Student: The target is an ABC-type multidrug transport system ATPase subunit, possibly just one domain of it: MQPDILKVDSVQLSFNDRKILQDVFLQCRRGEIVGLLGRNGSGKSSLLKIIFGSLIPSYKYVSINDEYIYSGYADGRIAYLPQHNYLPHGIKISALARTMIDKLFWEEFADQQIYQKHHHKTVGQLSGGELRMLETLMIIYNKADFILLDEPFTHISPVQTEYFKPVIKACAKRKGIIITDHQYYNVLDVSDKLIVLENGCTKPINHVDELITYHYISGIK

The starting minibinder is: MIEELKELIAILQKRIKRLEDKVKKNKNSNDDTYDVLIIALTIVRMLRKELKEEIEEEEEEEEEEE

This is the structural model for those sequences.
């Protein structure tokens, strides 16, 4: 069977008469990690929110297997890791996990140190670093078919970043993942294919050298 | 189990109300509070589905009694 494919097409978004997204085309298959690159303010987070359905653009086409998806959160097919803390503080961690975690990944999730140590506590009893770790895992191992990761590496240590890379890669064997981060080398390291968002438009990247052409990185000292 | 799920839903409903009030006060298009509200609504939907399944399982067990 062919794996499910998420298609994003013709996204148009403006803020205060400024066009942020004008011509967006992107595809993500199950089993694939798509790295979304771009400078600050290029619209990376806005594009993920549009796919998830929490930001309403002027126009969009989002589908899974050519079936239109008005909002990915409504059908549970798409999960989004926001840059801000999102878990409710008064709820026991084991209860959230039972609800949010994909049964196919339960043993892998339950073996994580953060869960083993804290499953009996409420979310509010975690430190800020522990909370962010848990929130990231709750999206990576989520029941959704497609996972959108918005800056998963930005607020964690290099050790934690190296911890998450194999977890993300293992999950991608069964899910489609779109990932963006300011730390472009970490995106390059995990991604199967790359897309640059520049001037409101997406372009696939076949070689890292093309990032110089889009002024994303400097090839000249 | 059923009572625990009902308590969790009640906790989330209070959080959703607070988030809705914040969204109404902040008419700013860059307010990330809306993302958090949407995720909370999704968790409640998942919990309500689980609660329905647990109630149905208990009813089936009671029907199997002699």
């Amino acid at each position: 069977m062919q794996p499910d494919i998420l298609k994003v097409d013709s996204v148009q978004l403006s803020f205060n008469d400024r066009k942020i997204l004008q011509d967006v085309f992107l595809q993500c298959r199950r089993g694939e990690i798509v790295g979304l690159l771009g400078r600050n303010g290029s619209g990376k987070s806005s594009l993920l929110k549009i796919i998830f359905g929490s930001l309403i653009p002027s126009y969009k086409y989002v589908s899974i297997n050519d079936e239109y998806i008005y909002s990915g959160y409504a059908d549970g097919r798409i999960a989004y890791l926001p840059q801000h803390n999102y878990l409710p503080h008064g709820i026991k961690i084991s209860a959230l996990a039972r609800t949010m975690i994909d049964k196919l990944f339960w043993e892998e999730f339950a073996d994580q140190q953060i869960y083993q140590k804290h499953h009996h506590k409420t979310v509010g009893q975690l430190s800020g670093g522990e909370l962010r770790m848990l929130e990231t895992l709750m999206i990576i191992y989520n029941k959704a078919d497609f996972i959108l990761l918005d800056e998963p590496f930005t607020h964690i240590s290099p050790v934690q970043t190296e911890y998450f890379k194999p977890v993300i890669k293992a999950c991608a064997k069964r899910k489609g993942i779109i990932i963006t981060d300011h730390q472009y080398y970490n995106v390059l390291d995990v991604s199967d294919k790359l897309i640059v968002l520049e001037n409101g438009c997406t372009k696939p990247i076949n070689h890292v050298d093309e990032l110089i052409t889009y002024h994303y990185i400097s090839g000249i000292k | 189990m059923i009572e625990e799920l009902k308590e969790l839903i009640a906790i989330l409903q209070k959080r959703i109300k607070r988030l809705e009030d914040k969204v109404k006060k902040n008419k700013n298009s860059n307010d990330d509070t809306y993302d958090v509200l949407i995720i909370a609504l999704t968790i409640v939907r998942m919990l309500r589905k689980e609660l329905k399944e647990e109630i149905e399982e208990e009813e089936e067990e009671e029907e199997e009694e002699e």

Tutor: Every structure and binding outcome here is a computed prediction, not a measurement.

Student: The first design swaps L8K, N30L and R45F. Binder L8, in helix 1, rests on target I91 and A95; loop residue N30 grazes target F15; and R45, in helix 2, hydrogen-bonds to target A74's backbone. Is binding gained or reduced?

Tutor: Sharply reduced, by prediction, with no reliable binding pose. Putting a charged lysine against a hydrophobic patch may be costly, though any of the swaps could contribute. The starting design remains the parent.

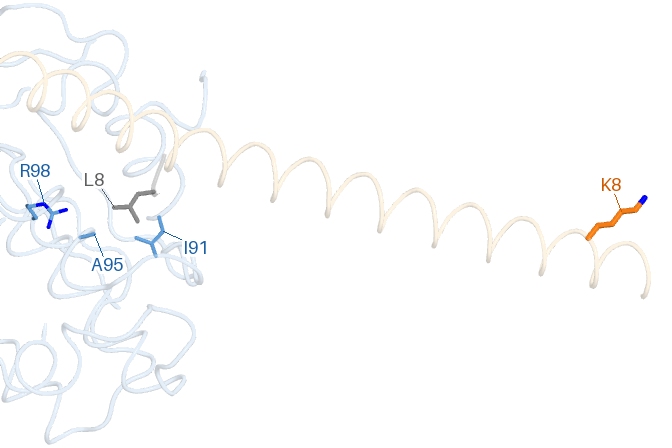
L8K laid onto the parent's pose, with the old side chain gray, the new one orange, and target I91, A95 and R98 blue. In every panel, a dashed line is a polar contact in that particular model; the text counts only contacts that most of the models share.

Student: In helix 2, V36 touches target Y86, I38 touches target F52 and Y73, and L47 touches target T99. Can I order V36M, I38E and L47Y without worrying about losing binding?

Tutor: No, predicted binding falls steeply, and the placement becomes uncertain. A carboxylate may suit those aromatic rings poorly, or the larger side chains may crowd the interface.

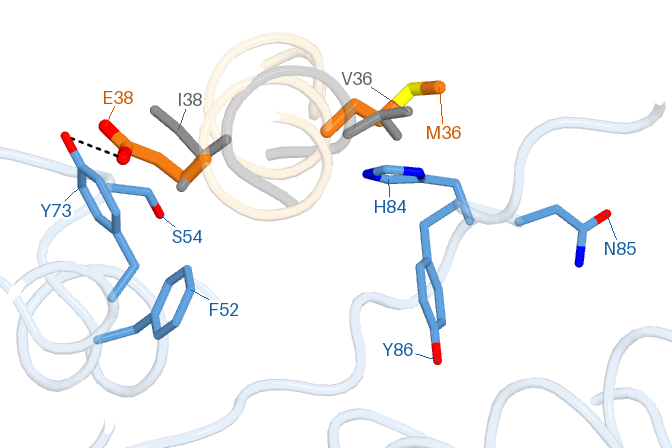
I38E and V36M with target F52, Y73 and Y86.

Student: What about V36Y, I39M and M46L? V36 meets target Y86, I39 nestles among target F52, P82 and Y86, and M46 lies on target T99. Is complex formation favoured or disfavoured?

Tutor: Disfavoured in the model, which finds no convincing pose. Both designs enlarging V36 lose ground, so space there may be tight, but reshaping I39 could matter too.

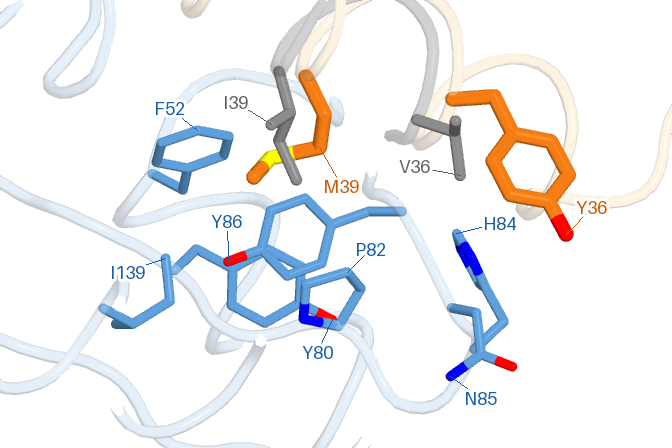
I39M and V36Y with target F52, P82 and Y86.

Student: Binder D35, in helix 2, forms a salt bridge with target K49, hydrogen-bonds to S54 and lies against Y80. Does D35H alone make a better or a worse binder?

Tutor: A worse one, as predicted, without a dependable pose. Histidine gives up the negative charge, and its ring may be too bulky for this spot.

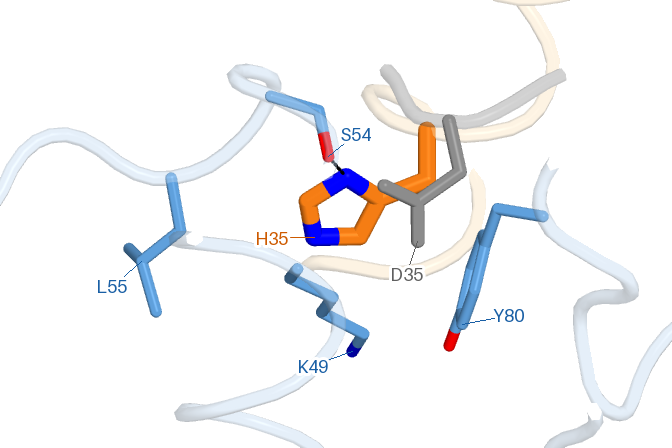
D35H with target K49, S54 and Y80.

Student: Take I38L, R45Y and M46V. The old residues contact target F52 and Y73, the A74 backbone, and T99, respectively. Is binding gained or reduced?

Tutor: Neither; the prediction is about unchanged. L38 keeps both aromatic contacts and adds target S54, Y45 lies on target D75 and G76, and V46 meets target K143. Binder E50 trades its salt bridge from target R98 to K143. Gains and losses seem to balance, and the parent stays.

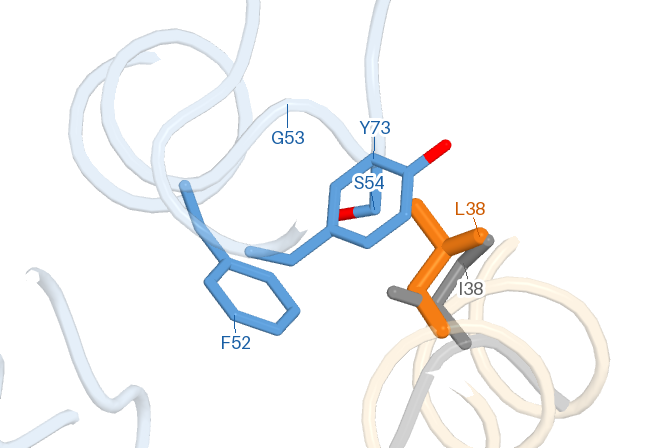
I38L with target F52, S54 and Y73.

Student: Back at binder L8, on target I91 and A95, can I order L8M without losing binding?

Tutor: Yes, predicted binding improves, and this becomes the parent. M8 touches the same residues, while binder I43 loses target L96, so the contacts don't explain the gain. Perhaps flexible methionine fits the patch better while staying hydrophobic, unlike lysine.

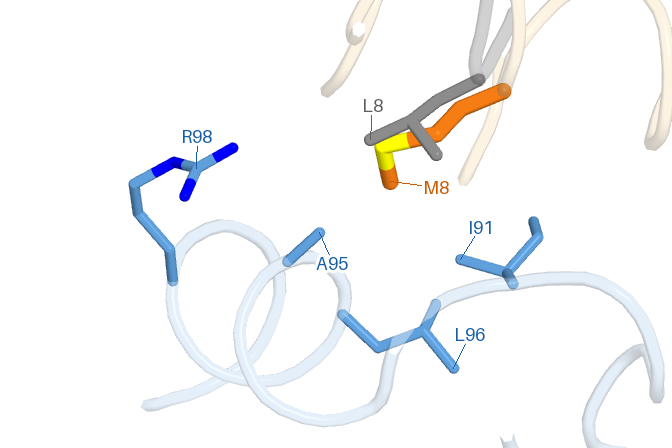
L8M with target I91, A95 and L96.

Student: In this parent, helix 1's E4 pairs with target R98, D35 pairs with target K49, and helix 2's E50 skims target R98 and T99. Do E4A, D35N and E50Y favour or disfavour the complex?

Tutor: They strongly disfavour it in the prediction, leaving no trustworthy pose. Three acids facing basic residues disappear together, which may weaken electrostatic attraction, but no single swap can be blamed.

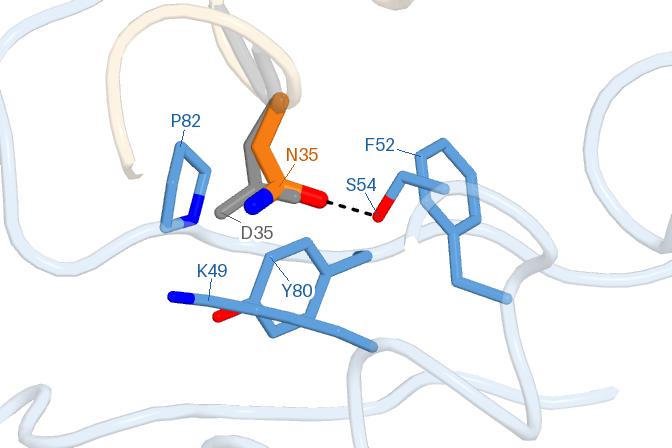
D35N with target K49, S54 and Y80.

Student: Helix 1's L12 sits on target P88 and I91, D35 bonds to target K49 and S54, and L47 touches target T99. Is the binder better or worse with L12I, D35V and L47K?

Tutor: Neither; it's predicted to stay comparable. I12 makes no lasting contact, K47 only brushes the target, and binder M8 leaves its patch. However, V35 settles against target F52, S54 and Y80, and binder R15, N30 and V36 gain contacts. So the charge at 35 isn't indispensable here, perhaps because compact hydrophobic packing compensates. The parent stays.

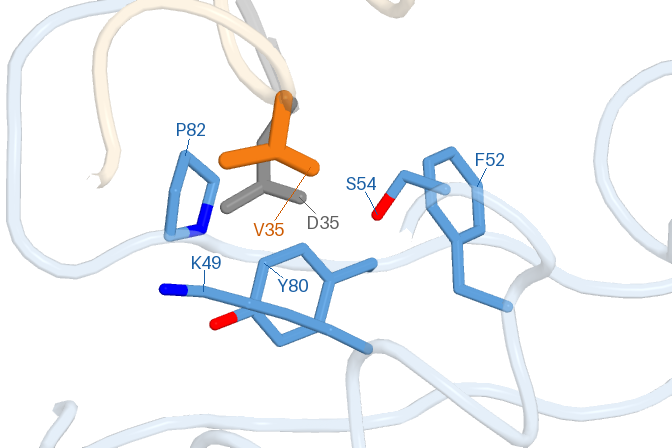
D35V with target K49, F52, S54 and Y80.

Student: Consider S29R, I38H and T42A. Loop residue S29 has no stable contact, I38 rests on target F52 and Y73, and helix 2's T42 grazes Y73. Is binding gained or reduced?

Tutor: Gained, by prediction, and all three carry forward. R29 hydrogen-bonds to the backbones of target S14 and I56 and lies on F15, while binder N30 now engages target F15 and K49. H38 contacts target F52, S54 and Y73, and A42 sits against Y73. Arginine's reach may anchor the loop, and alanine may let the helix sit closer, but the credit belongs to the set.

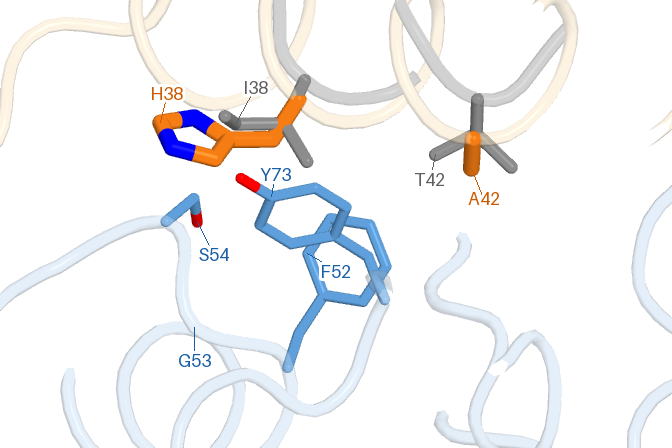
I38H and T42A with target F52, S54 and Y73.

Student: Binder D32, early in helix 2, now leans on target H84. Can I order D32K without losing binding?

Tutor: Yes, binding is expected to hold steady. K32 still touches H84, suggesting that charge matters little here. Binder R29 and H38 shed some contacts, and the parent keeps D32.

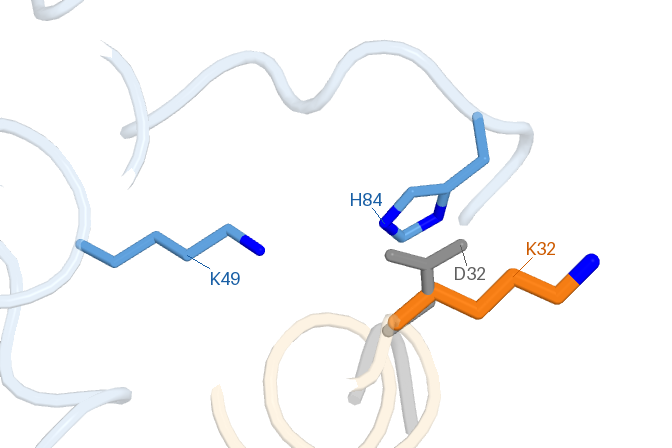
D32K with target K49 and H84.

Student: Binder L47 still rests on target T99. Is complex formation favoured or disfavoured by L47A?

Tutor: Favoured, in the model, making this the parent. A47 hardly reaches T99, and binder E50 loses a hydrogen bond to it, but M8 now touches T99 and E4 forms a salt bridge with target K92. Trimming the side chain may let helix 1 settle in. That fits tyrosine appearing in a losing design and flexible lysine in a neutral one.

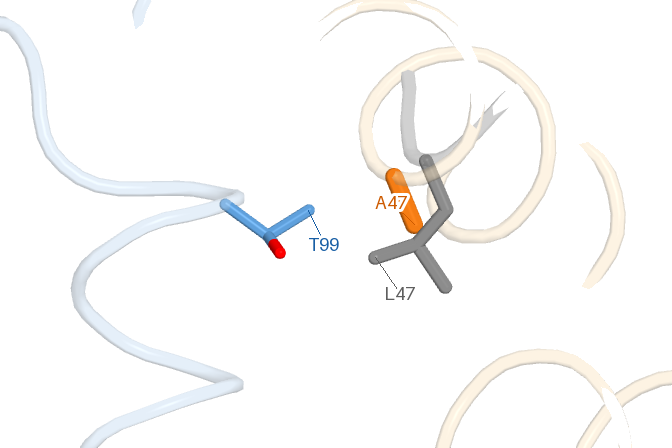
L47A with target T99.

Student: Binder E56, far along helix 2, has no persistent target contact. Does E56V make a better or a worse binder?

Tutor: Neither; the predictions are comparable. V56 also stays clear of the target, which probably explains it. The parent is unchanged.

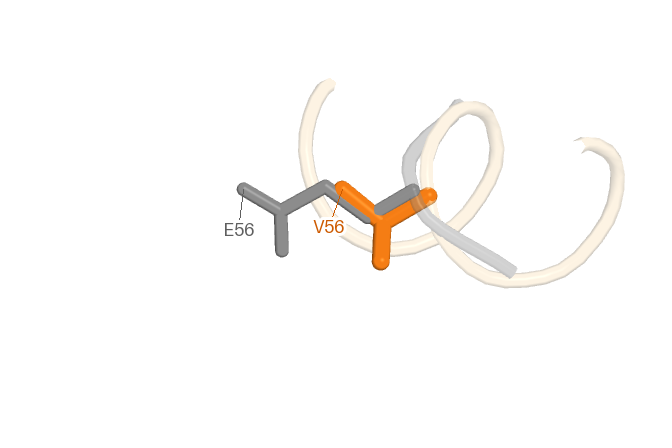
E56V, with no target residue close enough to draw.

Student: E4 pairs with target K92, D32 touches target H84, and M46 now lies on target M100. Is binding gained or reduced with E4D, D32K and M46L?

Tutor: Neither; modelled binding stays about level. D4 keeps the salt bridge, so a shorter acid seems sufficient. K32 keeps H84, and L46 lightly touches target T99, M100, N142 and K143. None carries forward.

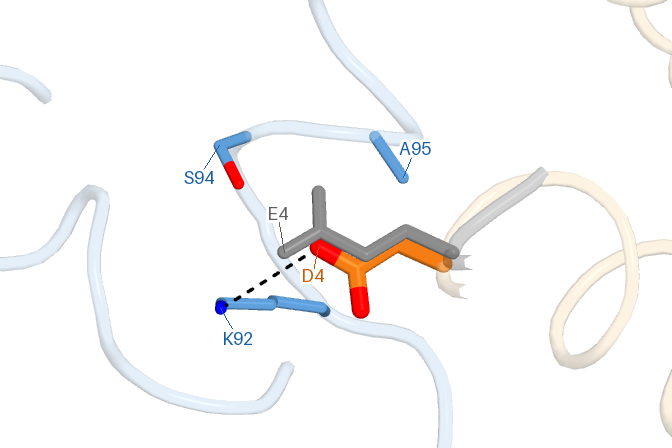
E4D with target K92, S94 and A95.

Student: Can I order M46L by itself, changing that contact with target M100, without losing binding?

Tutor: Yes, predicted binding holds, though the parent keeps M46. L46 only skims target T99, M100 and K143, so close packing here seems optional. The earlier loss with V36Y and I39M therefore probably owes more to those swaps, although the parent differed.

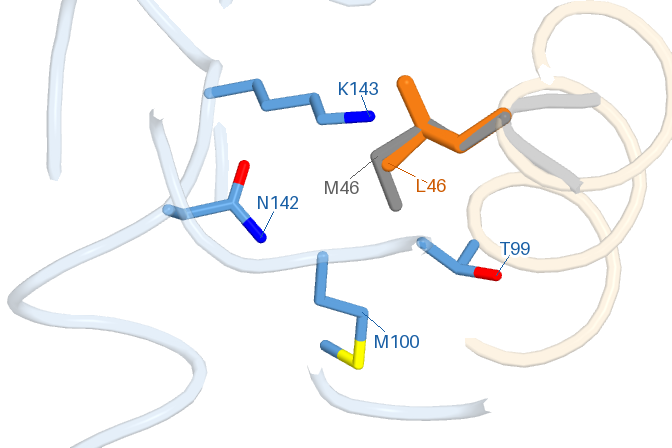
M46L with target T99, M100 and K143.

Student: Loop residue D31 has no regular contact, while D32 and M46 touch target H84 and M100. Do D31Q, D32K and M46L favour or disfavour the complex?

Tutor: Neither; predicted formation is about the same. Q31 reaches target K49 and L55 and hydrogen-bonds to S54's backbone, but binder R29 loses its hold on target S14, F15 and I56. K32 and L46 behave as before. One loop anchor appears to replace another, and the parent stays.

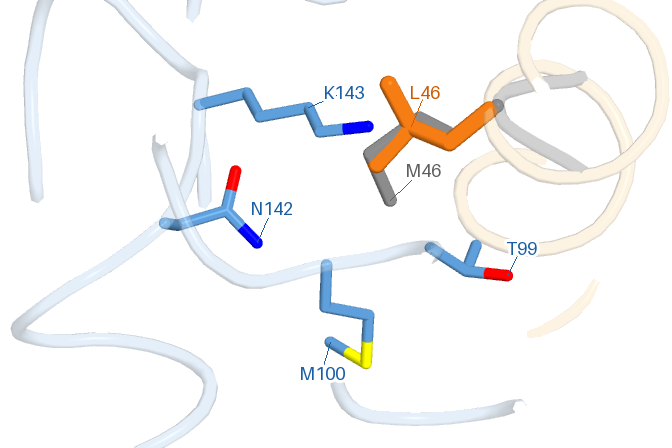
M46L with target T99, M100, N142 and K143.

Student: Which design is best overall?

Tutor: The one carrying L8M, S29R, I38H, T42A and L47A. It is predicted to bind far better than the start, with a confidently modelled interface: MIEELKEMIAILQKRIKRLEDKVKKNKNRNDDTYDVLHIALAIVRMARKELKEEIEEEEEEEEEEE

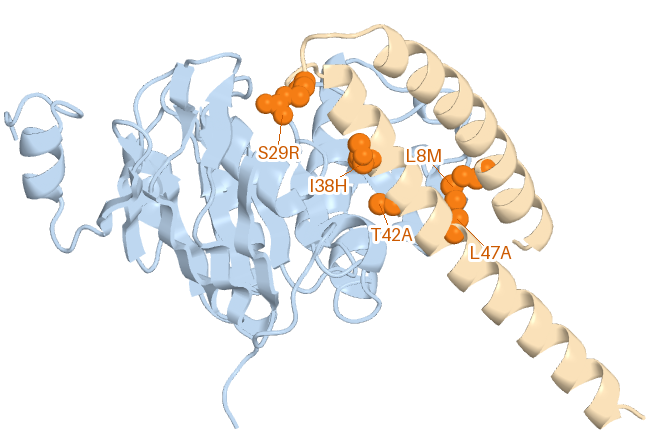
The final complex, with the target pale blue, the binder pale orange, and side chains that differ from the start as orange spheres.

Student: What does this target want from a binder?

Tutor: The predictions favour a hydrophobic centre with polar anchors around it. In helix 1, binder M8, I11 and L12 cover the target's surface around I91, with methionine preferred to leucine at 8. In helix 2, I39 and I43 contact target F52, P82, Y86, L96 and M100, while histidine or leucine at 38 suits F52 and Y73.

They favour alanine at binder 47 and, as a set with H38, alanine at 42 and arginine at 29 reaching the target's backbone. Binder D35 complements target K49, and acids at 4, 50 and 54 meet target K92, K143 and R98. Binder positions 32, 46 and 56 tolerate the swaps tried alone.

They argue against histidine at 35. Less certainly, since these swaps come in groups, they argue against lysine at 8, glutamate at 38, bulk at 36 or 47, and removing several interface acids at once.